Nanobody mutations against the replication initiation protein of Clostridium tagluense

Target sequence, possibly a single domain of the protein: MDKSITFNSNYSCRIYELLKQYEGIEQITISIDALRTMFCIQPYEYSRYNDFKRKVLLQAQKEINLDKTDISLDFKEIKTGRKVTSIKFYIKL

Starting nanobody, numbered sequentially along the chain: QVQLQESGGGLVQPGGSLRLSCAASGSVRGILFIGWYRQTPGNQRELVATILVGGSTDYADSLKGRFTISRENAENTVYLQMNSLKPEDTAIYYCKYEILGPNGRDESYWGQGTQVTVSS

Backbone model:
């Protein structure tokens, strides 16, 4: 059991907190707008999805999976048209 | 489902303080986070502060140190304490509850808004 996990990114910490809260559910889908709200990211910050993905999602995946003691994180993009609108997280213990 | 009622807005002089409240009614379950936003005419809603159900908080960078979000779970109420108010803080303030719905997808609930006016 993890007692104290240290991440370099605050986004990794907040994603880990969310996933631990819902670890009993194997998968959850969260809108990009909701994720931005959770991290206090304004609509004009990381406005290009690729920047958001790299700075937030991939960084968190890397840190959680590198330091994992009790969860591992995968995700898939959910698109509406050509735009990514939600992230489906897969939570594995 | 979930109904939200904001209160605590009003007219205040620069340098003053206000505390906004957001009361949730109904059975509040599956909370992901609660947030405060603000909006001026002609602009998009701006994120002010968030609190995760586990208690972790975060703020827009320009507002750190002046605003504090807090939550009273027993009363299903979230607060925004606003100190050292400036005219640029004038806006309609909205609270938002984000919950995890039964299909495993998030759902948003918004309050009606409360006006904050900072003017000498």
């Amino acid at each position: 059991m993890d007692k104290s996990i240290t991440f370099n990114s605050n986004y990794s910490c907040r994603i880990y907190e969310l996933l631990k809260q819902y670890e009993g559910i194997e998968q959850i889908t969260i809108s990009i707008d909701a994720l931005r709200t959770m991290f206090c990211i304004q609509p004009y910050e990381y406005s290009r999805y690729n920047d958001f993905k790299r700075k937030v999602l991939l960084q968190a995946q890397k840190e959680i999976n590198l330091d994992k003691t009790d969860i591992s994180l995968d995700f898939k993009e959910i698109k509406t048209g050509r735009k990514v609108t939600s992230i489906k997280f897969y939570i594995k213990l | 489902q979930v109904q939200l009622q904001e209160s605590g807005g009003g007219l205040v002089q620069p340098g003053g303080s206000l505390r906004l409240s957001c009361a949730a009614s109904g059975s509040v379950r599956g909370i992901l986070f609660i947030g405060w936003y603000r909006q001026t005419p002609g602009n998009q809603r701006e994120l002010v502060a968030t609190i995760l159900v586990g208690g972790s908080t975060d703020y827009a960078d320009s507002l750190k140190g002046r605003f504090t979000i807090s939550r009273e779970n027993a009363e299903n109420t979230v607060y925004l304490q606003m100190n050292s108010l400036k005219p640029e803080d004038t806006a309609i303030y909205y609270c938002k509850y984000e919950i995890l719905g039964p299909n495993g997808r998030d759902e948003s609930y918004w309050g009606q808004g409360t006006q904050v006016t900072v003017s000498s």

Every structure and binding effect described here is a computational prediction, not a measurement.

Round 1 introduces D58N/L100F, and with both included the binder is predicted to underperform the parent, here the starting design. In CDR2, N58 trades the aspartate's hydrogen bond to target N10 for one to R14, while binder T50 loses its own bond to R14. In CDR3, F100 reaches target Y22 as well as I28. Either mutation could cause the drop.

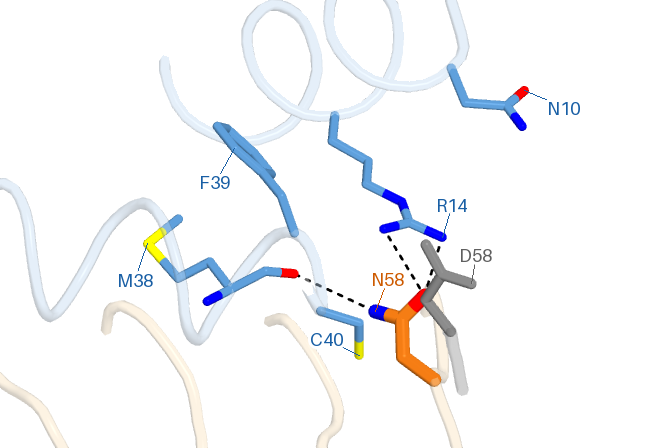
D58N beside target N10, R14 and C40, with the old side chain gray, the new one orange and target residues blue. Here and below, any dashes link polar atoms that lie close in one sampled model; only those that persist from model to model count as bonds in the text.

With F33Q/L100M in place in round 2, predicted binding is far weaker than for the parent. No reliable pose emerges. The parent's F33, in CDR1, lies against target A34, T37 and M38, and its L100 against target I28. A polar glutamine and a more flexible methionine may suit these largely nonpolar sites poorly.

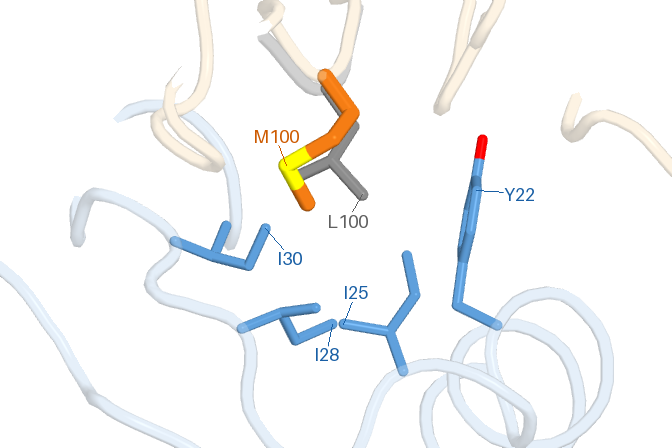
L100M laid onto the parent's pose, near target Y22, I25 and I28.

Upon G30R/D58N in round 3, the complex is predicted to form more readily, and this design becomes the parent. In CDR1, G30 offered only a backbone hydrogen bond to target Y22, whereas R30 rests against Y22 and I25. N58 stays on target C40 but loses the bond to N10. Since D58N also appears in the weaker round 1 design, the arginine's long chain covering these hydrophobic loop residues is a plausible, unproven source of the gain.

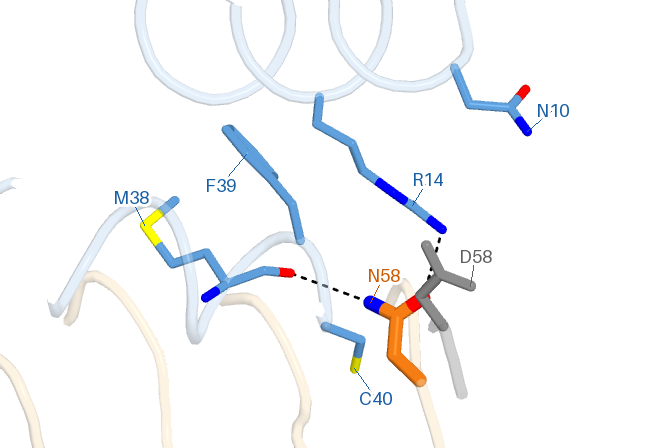
D58N among target N10, R14, F39 and C40.

Round 4 adds N58Y/D106I, and the binder is expected to fall far short of the parent. Y58 shifts from target C40 to R14. In CDR3, I106 still touches target I30 but loses the aspartate's hydrogen bonds to S31 and the backbone pairing with T29. A bulky, branched side chain may disturb how the loop meets this target strand.

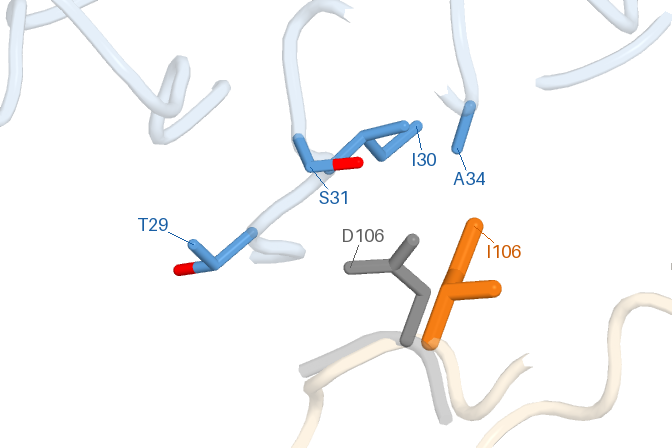
D106I beside target T29, I30 and S31.

With V53R/D106P in round 5, modelled binding is much weaker than for the parent, and the binder has no dependable placement. The parent's V53, in CDR2, sits against target Q21, where arginine would need more room. Proline has no backbone NH and restricts the chain's shape, so it could break the pairing with target T29.

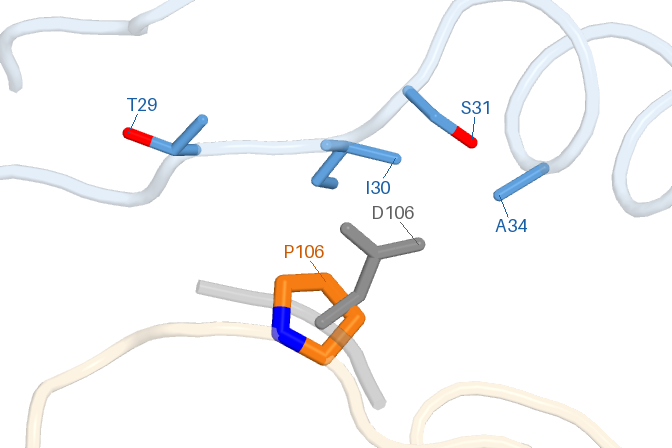
D106P near target T29, I30 and S31.

Upon L32W/N58R in round 6, the complex is predicted to form far less readily, again without a trustworthy pose. The parent's L32, in CDR1, fits against target Y22 and I30, a hydrophobic site that may be too small for tryptophan. R58 could also bring a positive charge near target R14.

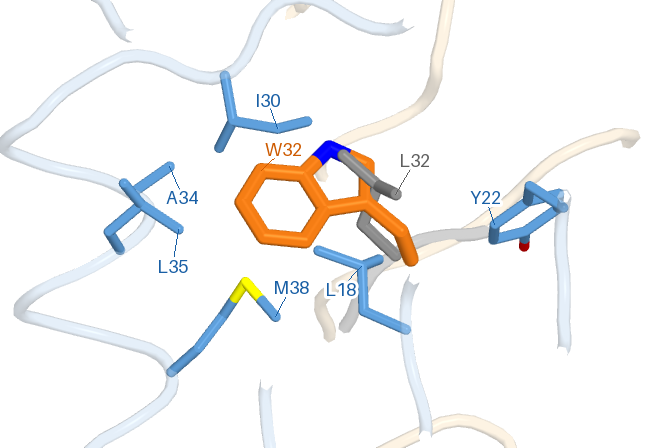
L32W laid onto the parent's pose, among target L18, Y22, I30 and M38.

Carrying F33Y/R105A in round 7, the binder is expected to track the parent closely, and the parent stays. Y33 covers target A34, T37 and M38 just as phenylalanine does, so the hydroxyl seems tolerated. In CDR3, A105 only grazes target T29, suggesting that the arginine's contact there contributes little.

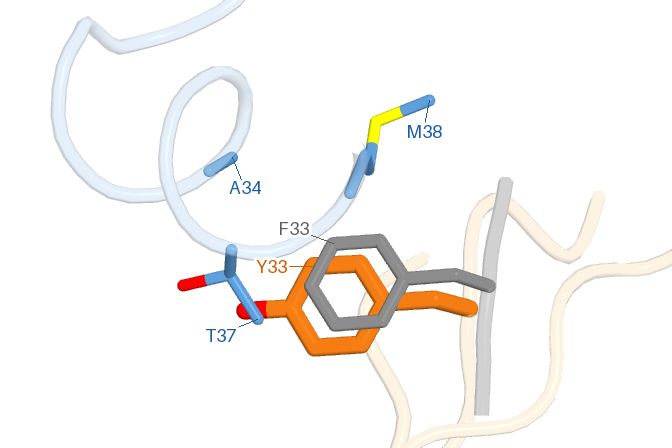
F33Y against target A34, T37 and M38.

With L100I/D106Y in round 8, predicted binding is far weaker than for the parent, and no convincing pose is found. Isoleucine branches closer to the backbone than leucine, which may spoil the fit against target Y22 and I28. Tyrosine adds considerable bulk where the binder pairs with target T29.

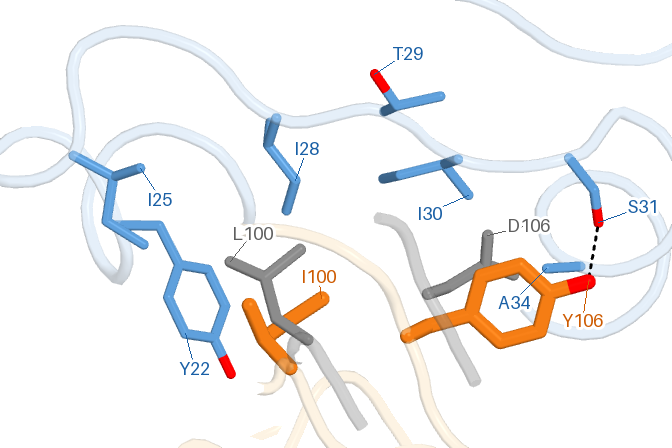
D106Y and L100I near target Y22, I28, T29 and S31.

Upon G104T/D106Y in round 9, the modelled complex forms much less readily. Both CDR3 positions keep their backbone bonds to target T29, while T104 adds contact with Q27 and Y106 spreads over I30, S31 and A34. Binder E98 loses target A34 and binder L100 loses target Y22. The new contacts may come at the cost of loop shape, since glycine allows backbone angles that threonine does not.

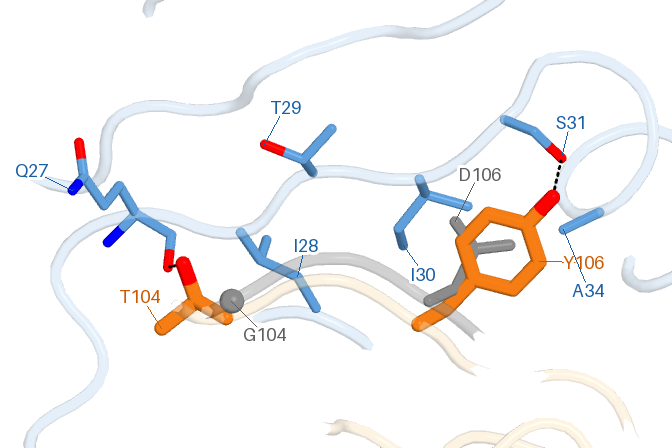
D106Y and G104T along target Q27, T29, I30 and S31.

Round 10 brings in F33G/R105A, and the binder is predicted to perform about as well as the parent, which is retained. G33 gives up target A34 and T37 and scarcely reaches M38, while A105 stays on T29. In the framework, binder Y37 regains a hydrogen bond to target T37 and L47 picks up target I41, perhaps compensating. This design differs from round 7 only at position 33, so the ring appears dispensable in this setting.

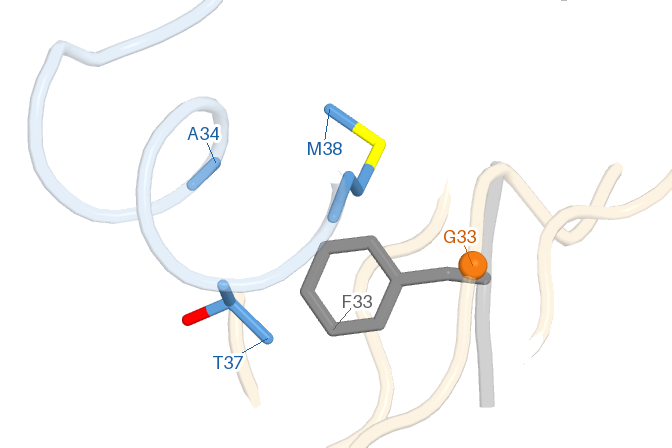
F33G opposite target A34, T37 and M38.

With V28I/D106A in round 11, predicted binding is stronger than for the parent, and both mutations are carried forward. Neither residue at CDR1 position 28 holds steady contact with the target. A106 drops the hydrogen bonds to target S31 but keeps the T29 backbone pairing and the I30 contact. Binder L32 gains target L18 and a backbone bond to Q21. A small side chain at 106 may let the binder settle better, though V28I could act indirectly.

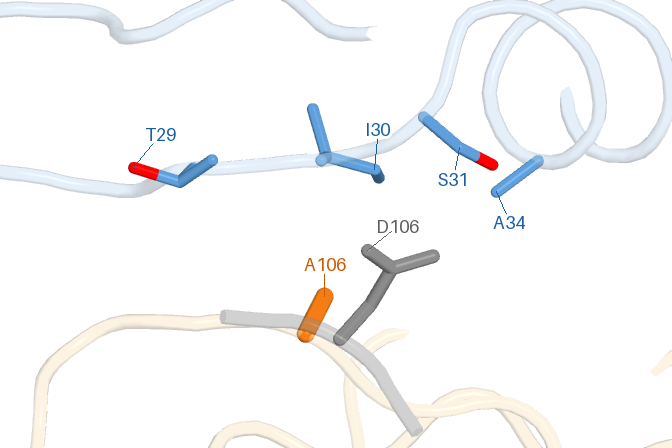
D106A beside target T29, I30 and S31.

Upon S56R/E98M in round 12, the complex is expected to form far less readily. In CDR2, S56 touched target R14 and hydrogen-bonded to E17, whereas R56 forms a salt bridge with E17 and leaves R14. M98 stays on target A34, but binder F33 loses A34 and binder L32 loses its bond to target Q21. The salt bridge apparently cannot offset this disturbance.

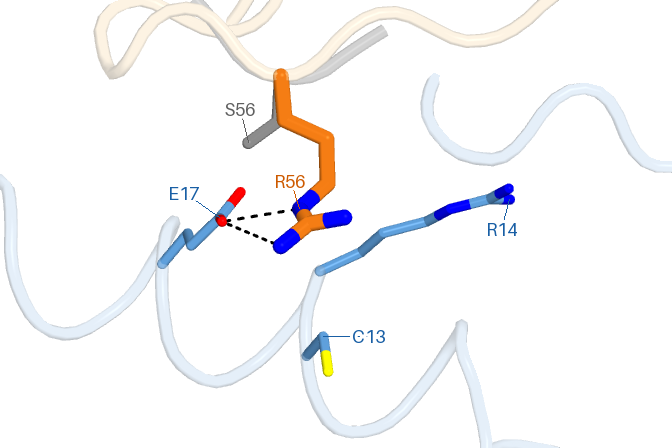
S56R beside target R14 and E17.

As long as V53R/R105Y is included, the round 13 binder is predicted to underperform the parent. R53 moves to target Y22, giving up the valine's contact and backbone bond with Q21. Y105 touches target T29 much as arginine does. The loss at Q21 is the likelier cause, though it is not isolated.

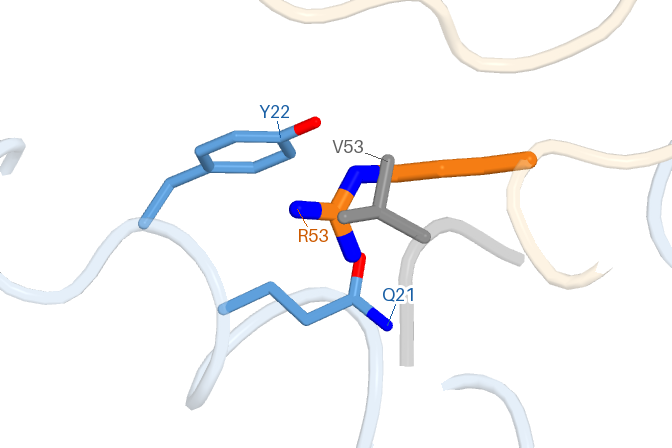
V53R near target Q21 and Y22.

With F33L/G104R in round 14, computed binding is much weaker than for the parent. L33 keeps target T37 and M38 but loses A34, while R104 adds target Q27 and keeps the T29 pairing. CDR2 loses contacts with target R14, M38 and F39. Because even glycine was tolerated at 33, suspicion falls more on filling position 104.

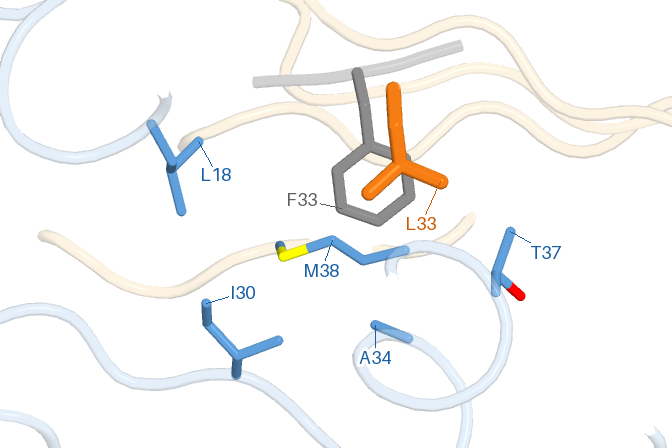
F33L among target A34, T37 and M38.

Upon Y59V/L100E in round 15, the complex is predicted to form less readily. CDR2 position 59 hardly meets target C40 with either residue. L100 covered target I25 and I28, whereas E100 only brushes I28, probably because a carboxylate is a poor partner for this hydrophobic patch.

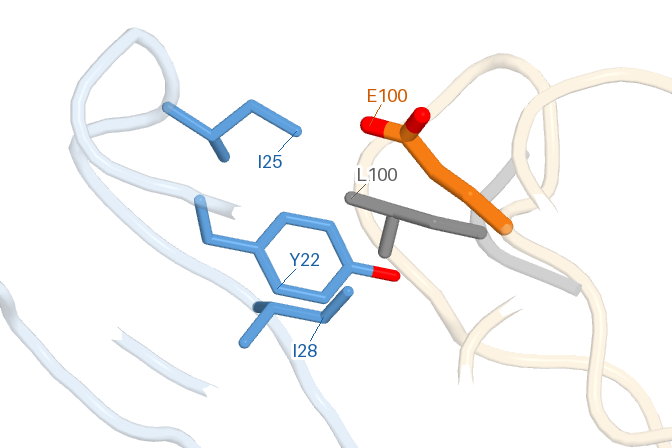
L100E near target Y22, I25 and I28.

Round 16 introduces F33D/G54S, and the binder is expected to fall far below the parent. D33 forms a salt bridge with target R14 and still touches M38 but leaves A34 and T37, while binder L52 loses M38. CDR2 position 54 remains at the fringe of target Q21. Burying a charge beside M38 may cost more than the salt bridge returns, although losing a loop glycine could also matter.

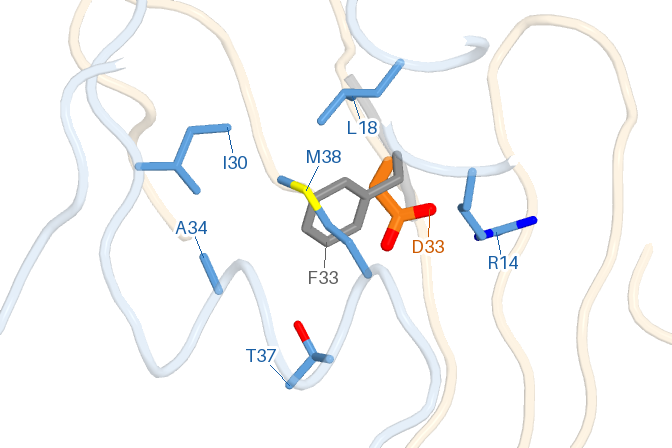
F33D among target R14, A34, T37 and M38.

The best design overall comes from round 11 and carries V28I/G30R/D58N/D106A. It is predicted to bind far better than the starting nanobody, with moderate confidence in the modelled interface.

Final sequence: QVQLQESGGGLVQPGGSLRLSCAASGSIRRILFIGWYRQTPGNQRELVATILVGGSTNYADSLKGRFTISRENAENTVYLQMNSLKPEDTAIYYCKYEILGPNGRAESYWGQGTQVTVSS

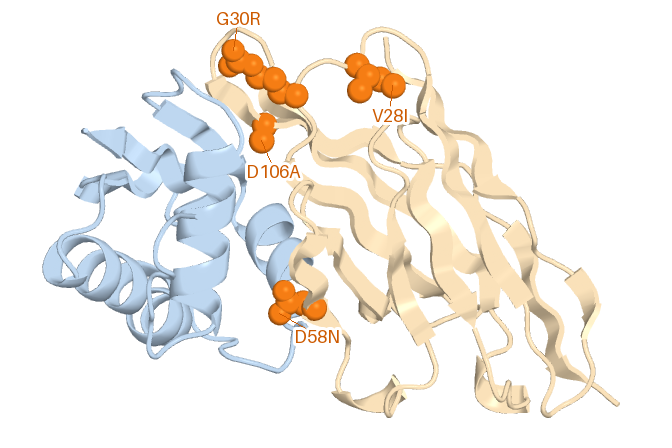
The whole final complex, with the target pale blue, the binder pale orange and side chains that differ from the start as orange spheres.

Since all mutations came in pairs, the preferences at single positions are inferences. Along the target strand, the predictions favor a CDR3 that pairs with T29 through its backbone, with glycine at 104 and a small residue such as alanine at 106. Position 105 is more forgiving. The hydrophobic surface around target L18, Y22, I25 and I28 favors leucine at binder positions 32 and 100 and, tentatively, arginine at 30.

On the target helices, the predictions favor keeping the compact CDR2 residues V53 against Q21 and S56 against R14 and E17, with L52 covering M38 and N58 near R14 and F39. Framework Y37 and L47 hold target T37 and the loop that follows it. Binder position 33 accepts phenylalanine, tyrosine or glycine, the latter two seen only alongside R105A.

The predictions argue against bulk or proline at binder position 106, side chains at 104, tryptophan at 32, arginine at 53 or 56, and acidic residues at 33 or 100. A new salt bridge or a wider contact patch is not by itself a sign of better predicted binding to this target.